Scientist: The target is adenylate kinase from a Pelagibacteraceae bacterium.

Target sequence: MNIVFFGPPGSGKGTQAKLIAKEFNISHLSTGDILREKLNEGDNLSWQLKDIMSAGNLVSDEFLNKIIADKLISKRCINGFILDGYPRTKTQSDFFLSFIKSNQTYLNFVFDFKIDFKIVEERILSRSKQEQRSDDNLGVIKIRLDKYMKETYPVSQFFSTNFDKNYFIIDADQEVSQIQKELIKIIKKGLN

Starting minibinder: MTEEEEEIIVKEMQRKIREHKDEFKDILKLLGADINNKKMVLAFYQIFGDLIDELEDEELEEQ

Folding the sequences together gives this model.
């Protein structure tokens, strides 16, 4: 069972990806975790990644695409996967769609988490006051939300048209348990 | 990103890395990372920015 999650920072997307991966015994693939694991694998791509990051260079979409593709065909994904935080750019999306077509990989679900960005910002402001921190957390979240709207939101809308029957909008302004119940209901219905 | 946006990110990431030092110590050691180097902090943000957001989201849900 193969799933892609879309959603802005602060939507709780990662929390739900972990819960659903555990419920259905599939691999949770977050980009950060994949790259962290790669740094410790000691192969040629691991050394290239270390060299890039140690020099303070950004990881290209092309390099990330190679690492993701290797993970998708690995034994870790034998039961399927949930992709969390990939694809997030047009270049990543084009590669991913071509890759799954070439590998005859069926994408069972696309879940697109929706939340009012004011709610995300209010959550960050509330936390900053409780922890007596500066408003710098708010500055970072605004930058990330703007980047999401410019780079990733168009990708999610492309998936909504290309996977229409398998694409679902999830209201992320709900309790964790309520969102989880909704996701499980959709998945169980779609598997039948 | 603008230079102003990069400064906001660098300042906040430096503080978060220090706060979560035990979670990042092995990666920082592996990379030979200098958290005072803005270029390295921005590269770290690209890879681990989502993980830090998720960690903070979990903390918000617990409150």
């Amino acid at each position: 069972m193969n799933i892609v999650f879309f959603g802005p920072p602060g939507s709780g997307k990662g929390t739900q990806a972990k819960l659903i991966a555990k419920e259905f015994n599939i691999s949770h693939l977050s980009t950060g975790d994949i790259l962290r694991e790669k740094l410790n694998e000691g192969d040629n791509l691991s050394w290239q990644l270390k060299d890039i990051m140690s020099a303070g260079n950004l990881v290209s979409d092309e390099f990330l695409n190679k690492i993701i593709a290797d993970k998708l065909i690995s034994k870790r994904c034998i039961n399927g996967f949930i992709l969390d935080g990939y694809p997030r750019t047009k270049t990543q999306s084009d590669f991913f769609l071509s890759f799954i077509k070439s590998n005859q990989t069926y994408l069972n679900f696309v879940f697109d988490f929706k939340i009012d960005f004011k709610i995300v910002e209010e959550r960050i402001l509330s936390r900053s006051k409780q922890e007596q921190r500066s408003d710098d957390n708010l500055g970072v979240i605004k930058i990330r939300l703007d980047k999401y709207m410019k780079e990733t939101y168009p990708v999610s809308q492309f998936f909504s048209t290309n996977f229409d029957k398998n694409y679902f909008i999830i209201d992320a302004d709900q309790e964790v348990s309520q969102i989880q119940k909704e996701l499980i209901k959709i998945i169980k219905k779609g598997l039948n | 990103m603008t230079e102003e946006e990069e400064e906001i990110i660098v300042k906040e990431m430096q503080r978060k890395i220090r706060e979560h030092k035990d979670e990042f110590k092995d990666i920082l050691k592996l990379l030979g990372a200098d958290i005072n180097n803005k270029k390295m902090v921005l590269a770290f943000y690209q890879i681990f920015g989502d993980l830090i957001d998720e960690l903070e989201d979990e903390e918000l849900e617990e409150q």

All structures and binding outcomes here are computed predictions, not laboratory measurements.

The first design changes the binder's tyrosine 45 to methionine and glutamate 61 to isoleucine. Tyr45 rests against target Arg144, and Glu61 against Val176. How is recognition affected?

Colleague: Predicted recognition is essentially the same, so the parent sequence stays. Met45 finds no steady partner and Ile61 only grazes target Thr15. Neither original contact seems essential.

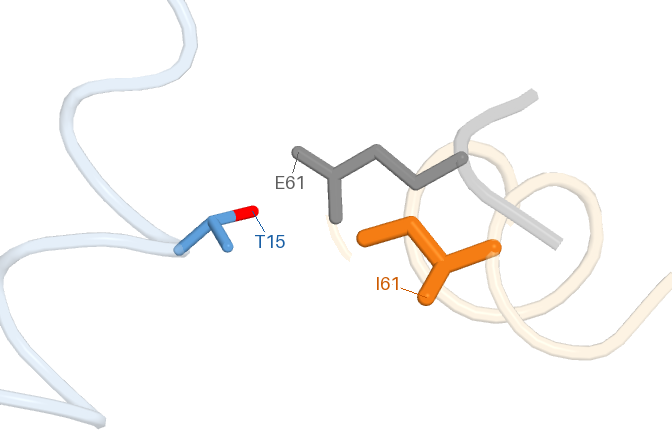
Glutamate 61 to isoleucine near target Thr15, with the old binder overlaid on the new pose, the old side chain gray, the new orange and target residues blue. Throughout, dashed lines are the polar contacts of just the one model drawn; only those that persist from model to model count as bonds in the text.

Scientist: Take glutamate 19 to glutamine, glutamine 46 to lysine and aspartate 53 to glycine. Glu19 and Asp53 form salt bridges with target Arg133 and Arg144, respectively. Gln46 touches target Leu58 and Val59, hydrogen bonding to the latter's backbone. Are these worth keeping?

Colleague: No, predicted binding declines. The salt bridges and the Val59 contact disappear, and Lys46 sits near the target's likewise positive Lys147. Lost polar contacts and repulsion may both contribute.

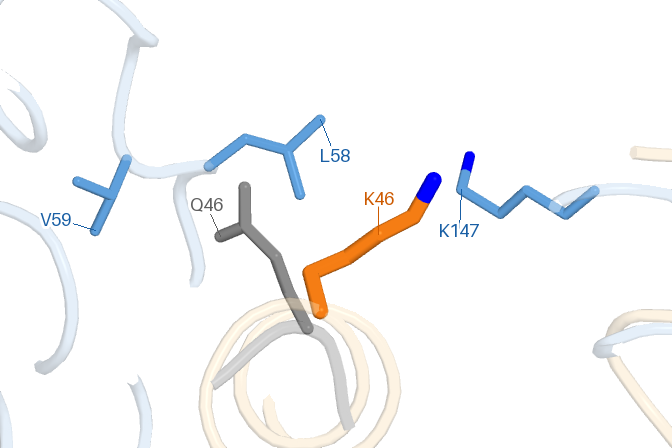
Glutamine 46 to lysine, with target Leu58, Val59 and Lys147.

Scientist: Do arginine 15 to lysine, isoleucine 27 to glutamate and leucine 60 to alanine make a better or worse binder? Arg15 lies near target Arg133, Ile27 touches Arg36, and Leu60 touches Arg123 and Arg127.

Colleague: A better one in the prediction, and it becomes the parent sequence. Glu27, in the second helix, adds a salt bridge to target Arg36, while Lys15 and Ala60 hardly reach the target. Pairing an acid with that arginine plausibly helps, though no change is isolated.

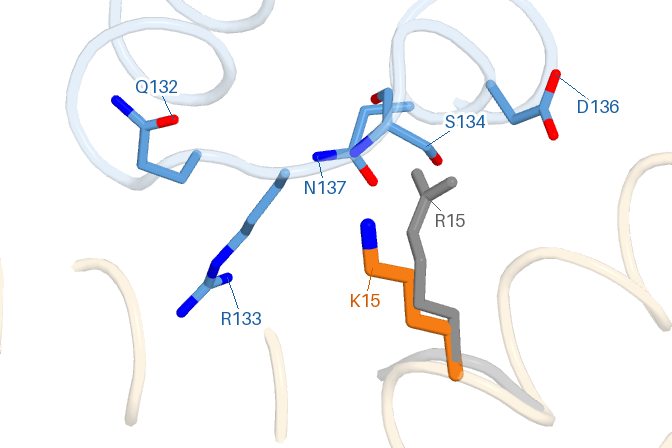
Arginine 15 to lysine, with target Arg133, Ser134 and Asp136.

Scientist: What do lysine 11 to histidine, leucine 51 to threonine and aspartate 53 to alanine do to affinity? Lys11 pairs with target Asp136, Leu51 touches Gly32, and Asp53 pairs with Arg144.

Colleague: They leave predicted affinity about level and are not kept. His11 has no steady contact, and Thr51 and Ala53 merely brush the target. The lost salt bridges appear dispensable here, perhaps because water competes for such charges.

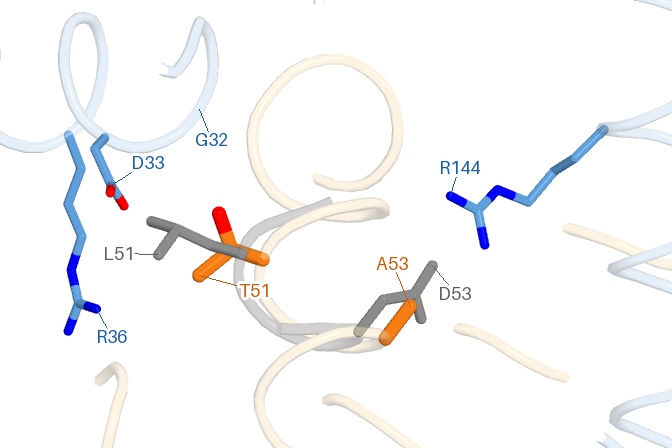
Leucine 51 to threonine and aspartate 53 to alanine, with target Gly32, Asp33, Arg36 and Arg144.

Scientist: Which way does binding move with leucine 31 to methionine, lysine 39 to threonine and glutamate 61 to aspartate? Leu31 lies against target Lys50 and Met53, with a backbone hydrogen bond to Ser54. Lys39 touches target Gly56, and Glu61 grazes Thr15.

Colleague: Downward, by the prediction. Met31 keeps only target Met53, Thr39 scarcely reaches Gly56, and Asp61 has no steady partner. Flexible methionine may seat the second helix less firmly, but binder Lys11 and Glu12 also lose contacts, so the cause is uncertain.

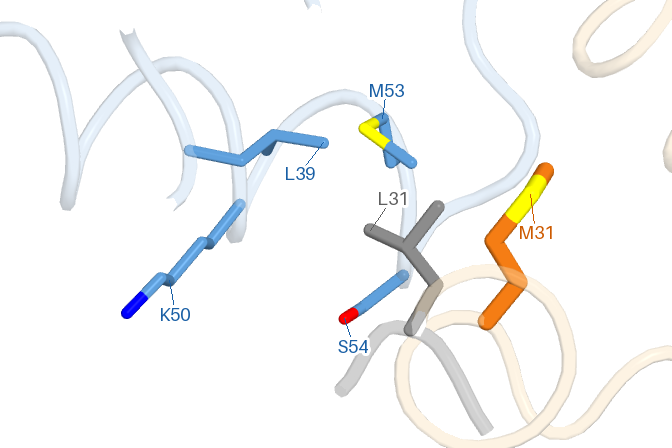
Leucine 31 to methionine, with target Lys50, Met53 and Ser54.

Scientist: Do lysine 15 to arginine, phenylalanine 48 to valine and aspartate 53 to glutamate improve or worsen binding? Lys15 skims target Ser134, Phe48 lies against Arg36, and Asp53 pairs with Arg144.

Colleague: They are predicted to worsen it. Arg15 gains a salt bridge to target Asp136, and Glu53 keeps Arg144 and hydrogen bonds to Gly10's backbone. But Val48 loses target Arg36, and binder Ile47 slips off Val59. Removing an aromatic face suited to arginine may outweigh the gains.

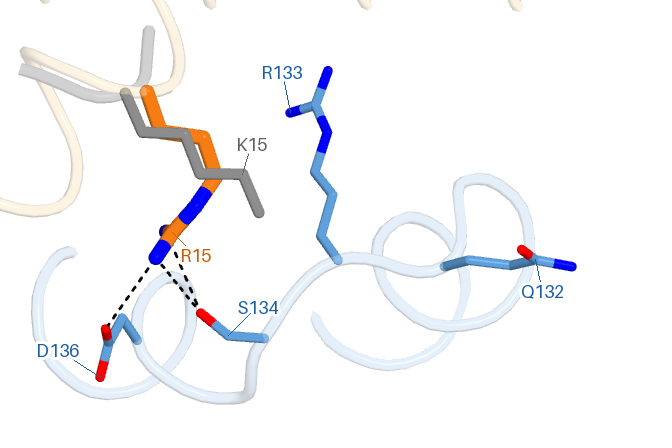
Lysine 15 to arginine, with target Arg133, Ser134 and Asp136.

Scientist: How does recognition respond to leucine 30 to arginine, alanine 43 to leucine and glutamate 56 to glycine? Leu30 touches target Leu39 and Lys50, Ala43 sits against Gly56, and Glu56 pairs with Arg133.

Colleague: Predicted recognition suffers badly, and no reliable arrangement emerges, so there are no contacts to read. Arginine could be repelled by target Lys50, leucine could crowd Gly56, and glycine could loosen the binder's third helix.

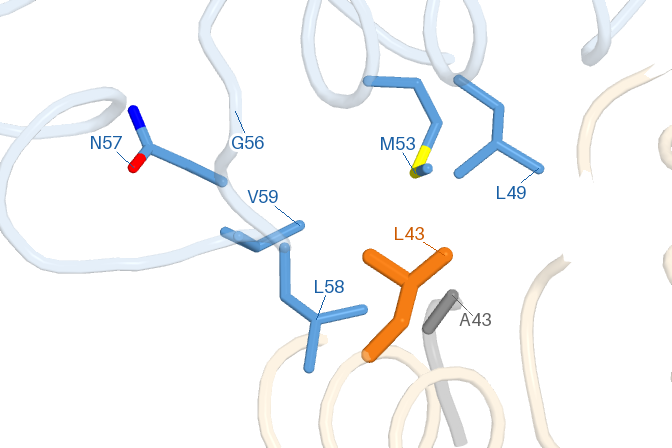
Alanine 43 to leucine, with target Met53, Gly56, Leu58 and Val59.

Scientist: Would glutamate 12 to tryptophan, lysine 15 to arginine and tyrosine 45 to phenylalanine be worth adopting? Glu12 hydrogen bonds to target Ser134 and touches Asn137, Val140 and the similarly negative Asp136. Lys15 grazes target Ser134, and Tyr45 touches Arg144.

Colleague: Yes, predicted binding improves, and this is the new parent sequence. Trp12 covers target Asp136, Asn137 and Val140, hydrogen bonding to Asn137. Arg15 bonds to Asn137 too and pairs with Asp136, while Phe45 adds Val140. Replacing a repelled acid with a broad ring probably suits this patch, though credit is shared.

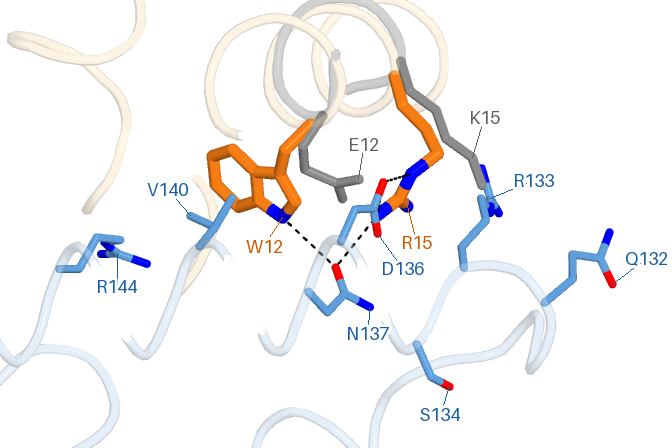
Glutamate 12 to tryptophan and lysine 15 to arginine, with target Asp136, Asn137 and Val140.

Scientist: Do tryptophan 12 to glutamate, aspartate 34 to asparagine and aspartate 57 to glutamate give a better or worse binder? Trp12 covers that patch, Asp34 sits in a loop with no steady target contact, and Asp57 pairs with target Arg127.

Colleague: A far worse one in the prediction, with no dependable placement. Losing the ring may matter, but earlier designs dock with Glu12, so it is unlikely to be the whole explanation.

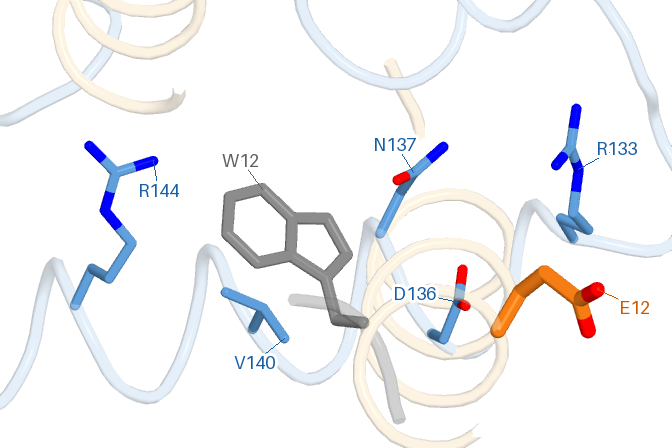
Tryptophan 12 to glutamate, overlaid on the parent's pose, with target Asp136, Asn137 and Val140.

Scientist: What happens to affinity with lysine 39 to isoleucine, leucine 51 to phenylalanine and glutamate 61 to glutamine? Lys39 touches target Gly56, Leu51 skims Asp33 and Arg36, and Glu61 skims Thr15.

Colleague: Predicted affinity falls. Ile39 touches target Gly56 and Asn57, but Phe51 only brushes Arg36 and Gln61 has no steady partner. Binder Ile8, Trp12 and Phe45 each lose some packing, suggesting the new side chains shift the fit.

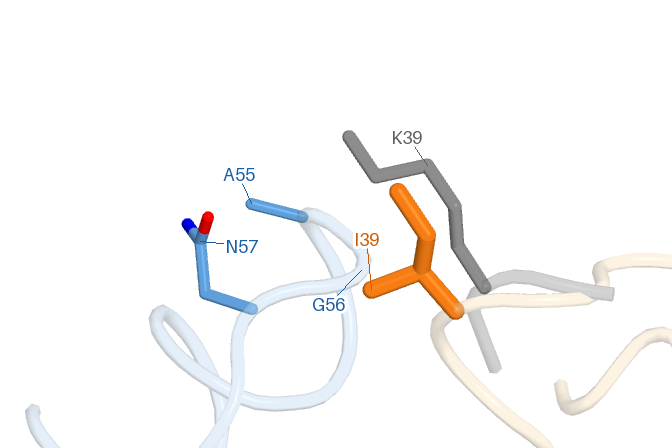
Lysine 39 to isoleucine, with target Ala55, Gly56 and Asn57.

Scientist: In which direction do glutamate 19 to lysine and leucine 31 to isoleucine move binding? Glu19 pairs with target Arg133, and Leu31 meets Lys50, Met53 and Ser54.

Colleague: Neither way in the prediction, so the parent sequence stands. Lys19 pairs with target Glu131 instead, perhaps an even trade. Ile31 loses target Lys50 but retains Met53 and the backbone bond to Ser54, which may matter more, since the Met31 design loses that bond.

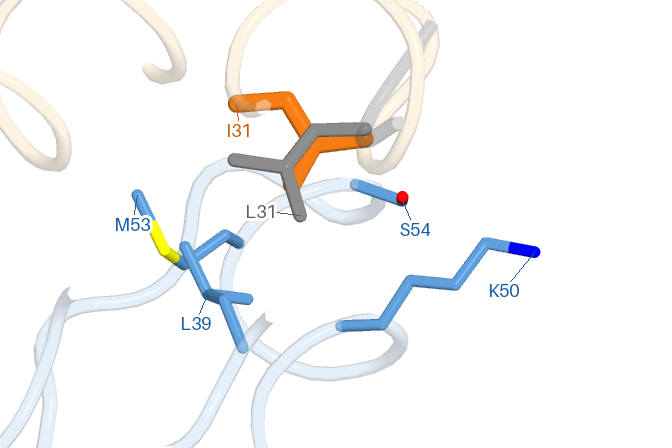
Leucine 31 to isoleucine, with target Lys50, Met53 and Ser54.

Scientist: Is binding improved or worsened by lysine 39 to threonine, isoleucine 47 to threonine and aspartate 57 to leucine? Lys39 touches target Gly56, Ile47 nestles among Leu35, Met53 and Val59, and Asp57 pairs with Arg127.

Colleague: Greatly worsened in the prediction, with no trustworthy complex. An earlier Thr39 design still docks, which points toward the other changes. Small, polar threonine at 47 would suit that hydrophobic cluster poorly, though Leu57 may contribute.

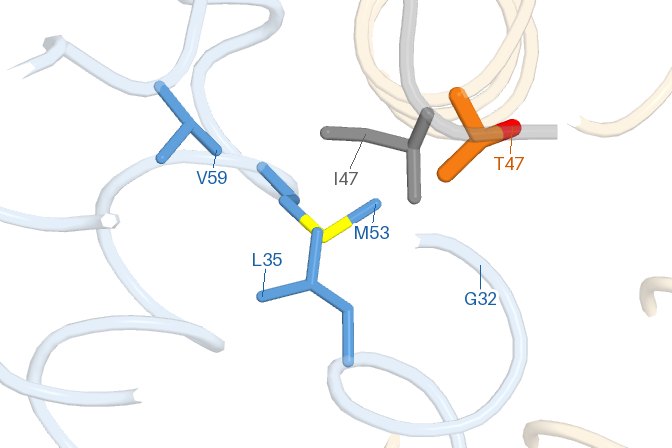
Isoleucine 47 to threonine, overlaid on the parent's pose, with target Leu35, Met53 and Val59.

Scientist: What is the effect on recognition of isoleucine 8 to lysine and aspartate 57 to glutamate? Ile8 lies against target Gly139 and Ile143, and Asp57 pairs with Arg127.

Colleague: Predicted recognition improves, making this the parent sequence. Lys8 still touches target Ile143, presumably through its hydrocarbon stem. Glu57 trades target Arg127 for a hydrogen bond to Thr15, and binder Glu61 regains Val176. The longer acid may settle the binder's tail, so it probably does not explain the earlier Glu57 design's collapse by itself.

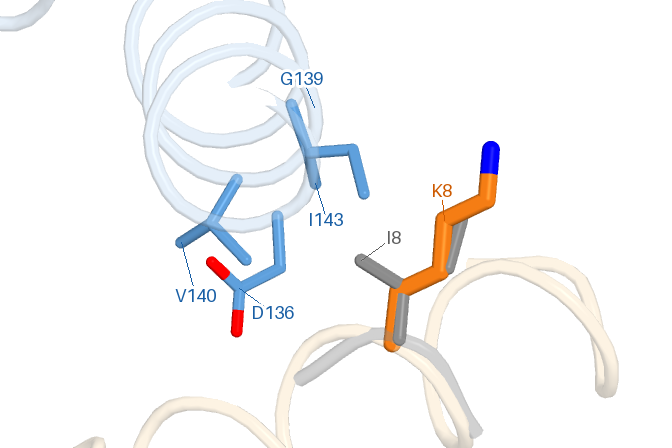
Isoleucine 8 to lysine, with target Gly139, Val140 and Ile143.

Scientist: Are aspartate 26 to glutamate and glycine 32 to asparagine worth keeping? Asp26 is in the second helix and Gly32 in the following loop, neither steadily touching the target.

Colleague: No, predicted binding drops sharply, with no convincing placement. Contacts do not explain this. The loop may need glycine's backbone freedom.

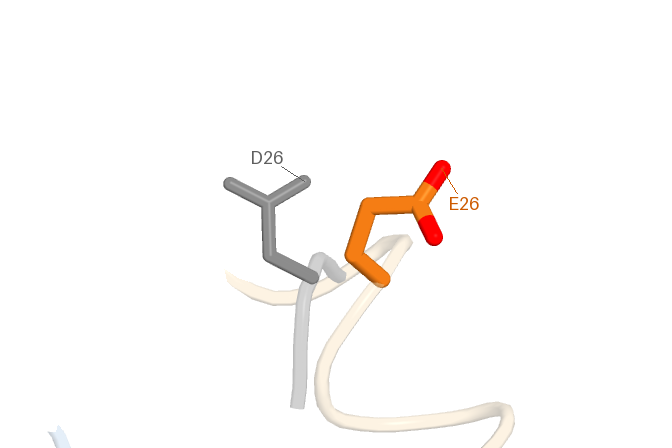
Aspartate 26 to glutamate, overlaid on the parent's pose, with no target residue close enough to draw.

Scientist: Do lysine 25 to proline, leucine 28 to valine and glycine 49 to isoleucine make the binder better or worse? Lys25 and Leu28 have no steady target contact, and Gly49's backbone hydrogen bonds to target Arg144.

Colleague: Worse, as modelled. Ile49 touches target Arg144 without that bond, while Pro25 and Val28 stay clear of the target. Binder Glu23 loses target Arg36, and Leu31 its bond to Ser54, perhaps because proline distorts the second helix.

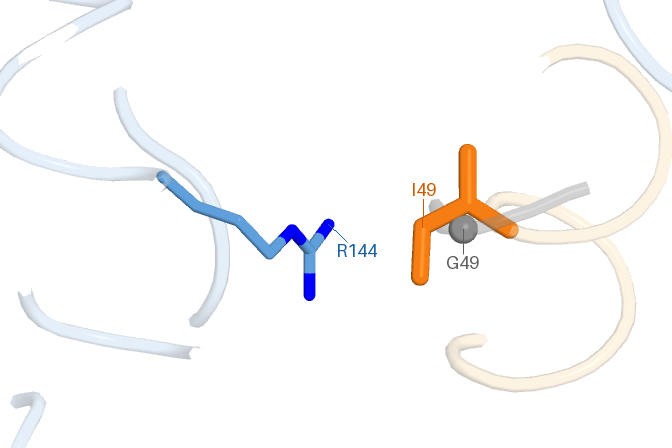
Glycine 49 to isoleucine, with target Arg144.

Scientist: Which design is best overall, and what does this target want?

Colleague: The one that introduces Lys8 and Glu57, also carrying Trp12, Glu27, Phe45 and Ala60, with Arg15 restored. It is predicted to bind far better than the start.

Final sequence: MTEEEEEKIVKWMQRKIREHKDEFKDELKLLGADINNKKMVLAFFQIFGDLIDELEEEEAEEQ

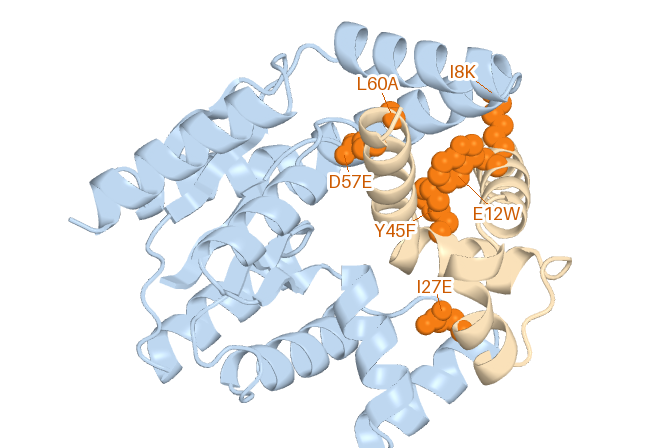
The final complex, with the target pale blue, the binder pale orange and side chains that differ from the start as orange spheres.

Colleague: Changes come in groups, so individual roles are inferred. The predictions favor hydrophobic side chains at binder positions 30, 31 and 47, against target Leu39, Met53, Leu35 and Val59, with Gln46 bonding to Val59's backbone. They favor aromatic rings at 12 and 45, facing target Val140 and Arg144, and at 48, against Arg36, with Arg15 reaching Asn137.

The favored design sets acids against the target's positive charges: Glu23 and Glu27 at Arg36, Asp50 at Arg88 and Arg144, and Glu54 and Glu58 at Lys18. Its Glu57 bonds to target Thr15, while salt bridges from binder positions 11, 19 and 53 look more negotiable.

The predictions argue against positive charge at binder positions 30 or 46, bulk at 43 or 49, smaller side chains at 47 or 48, and disturbing the second helix or the loop after it, even where they do not touch the target.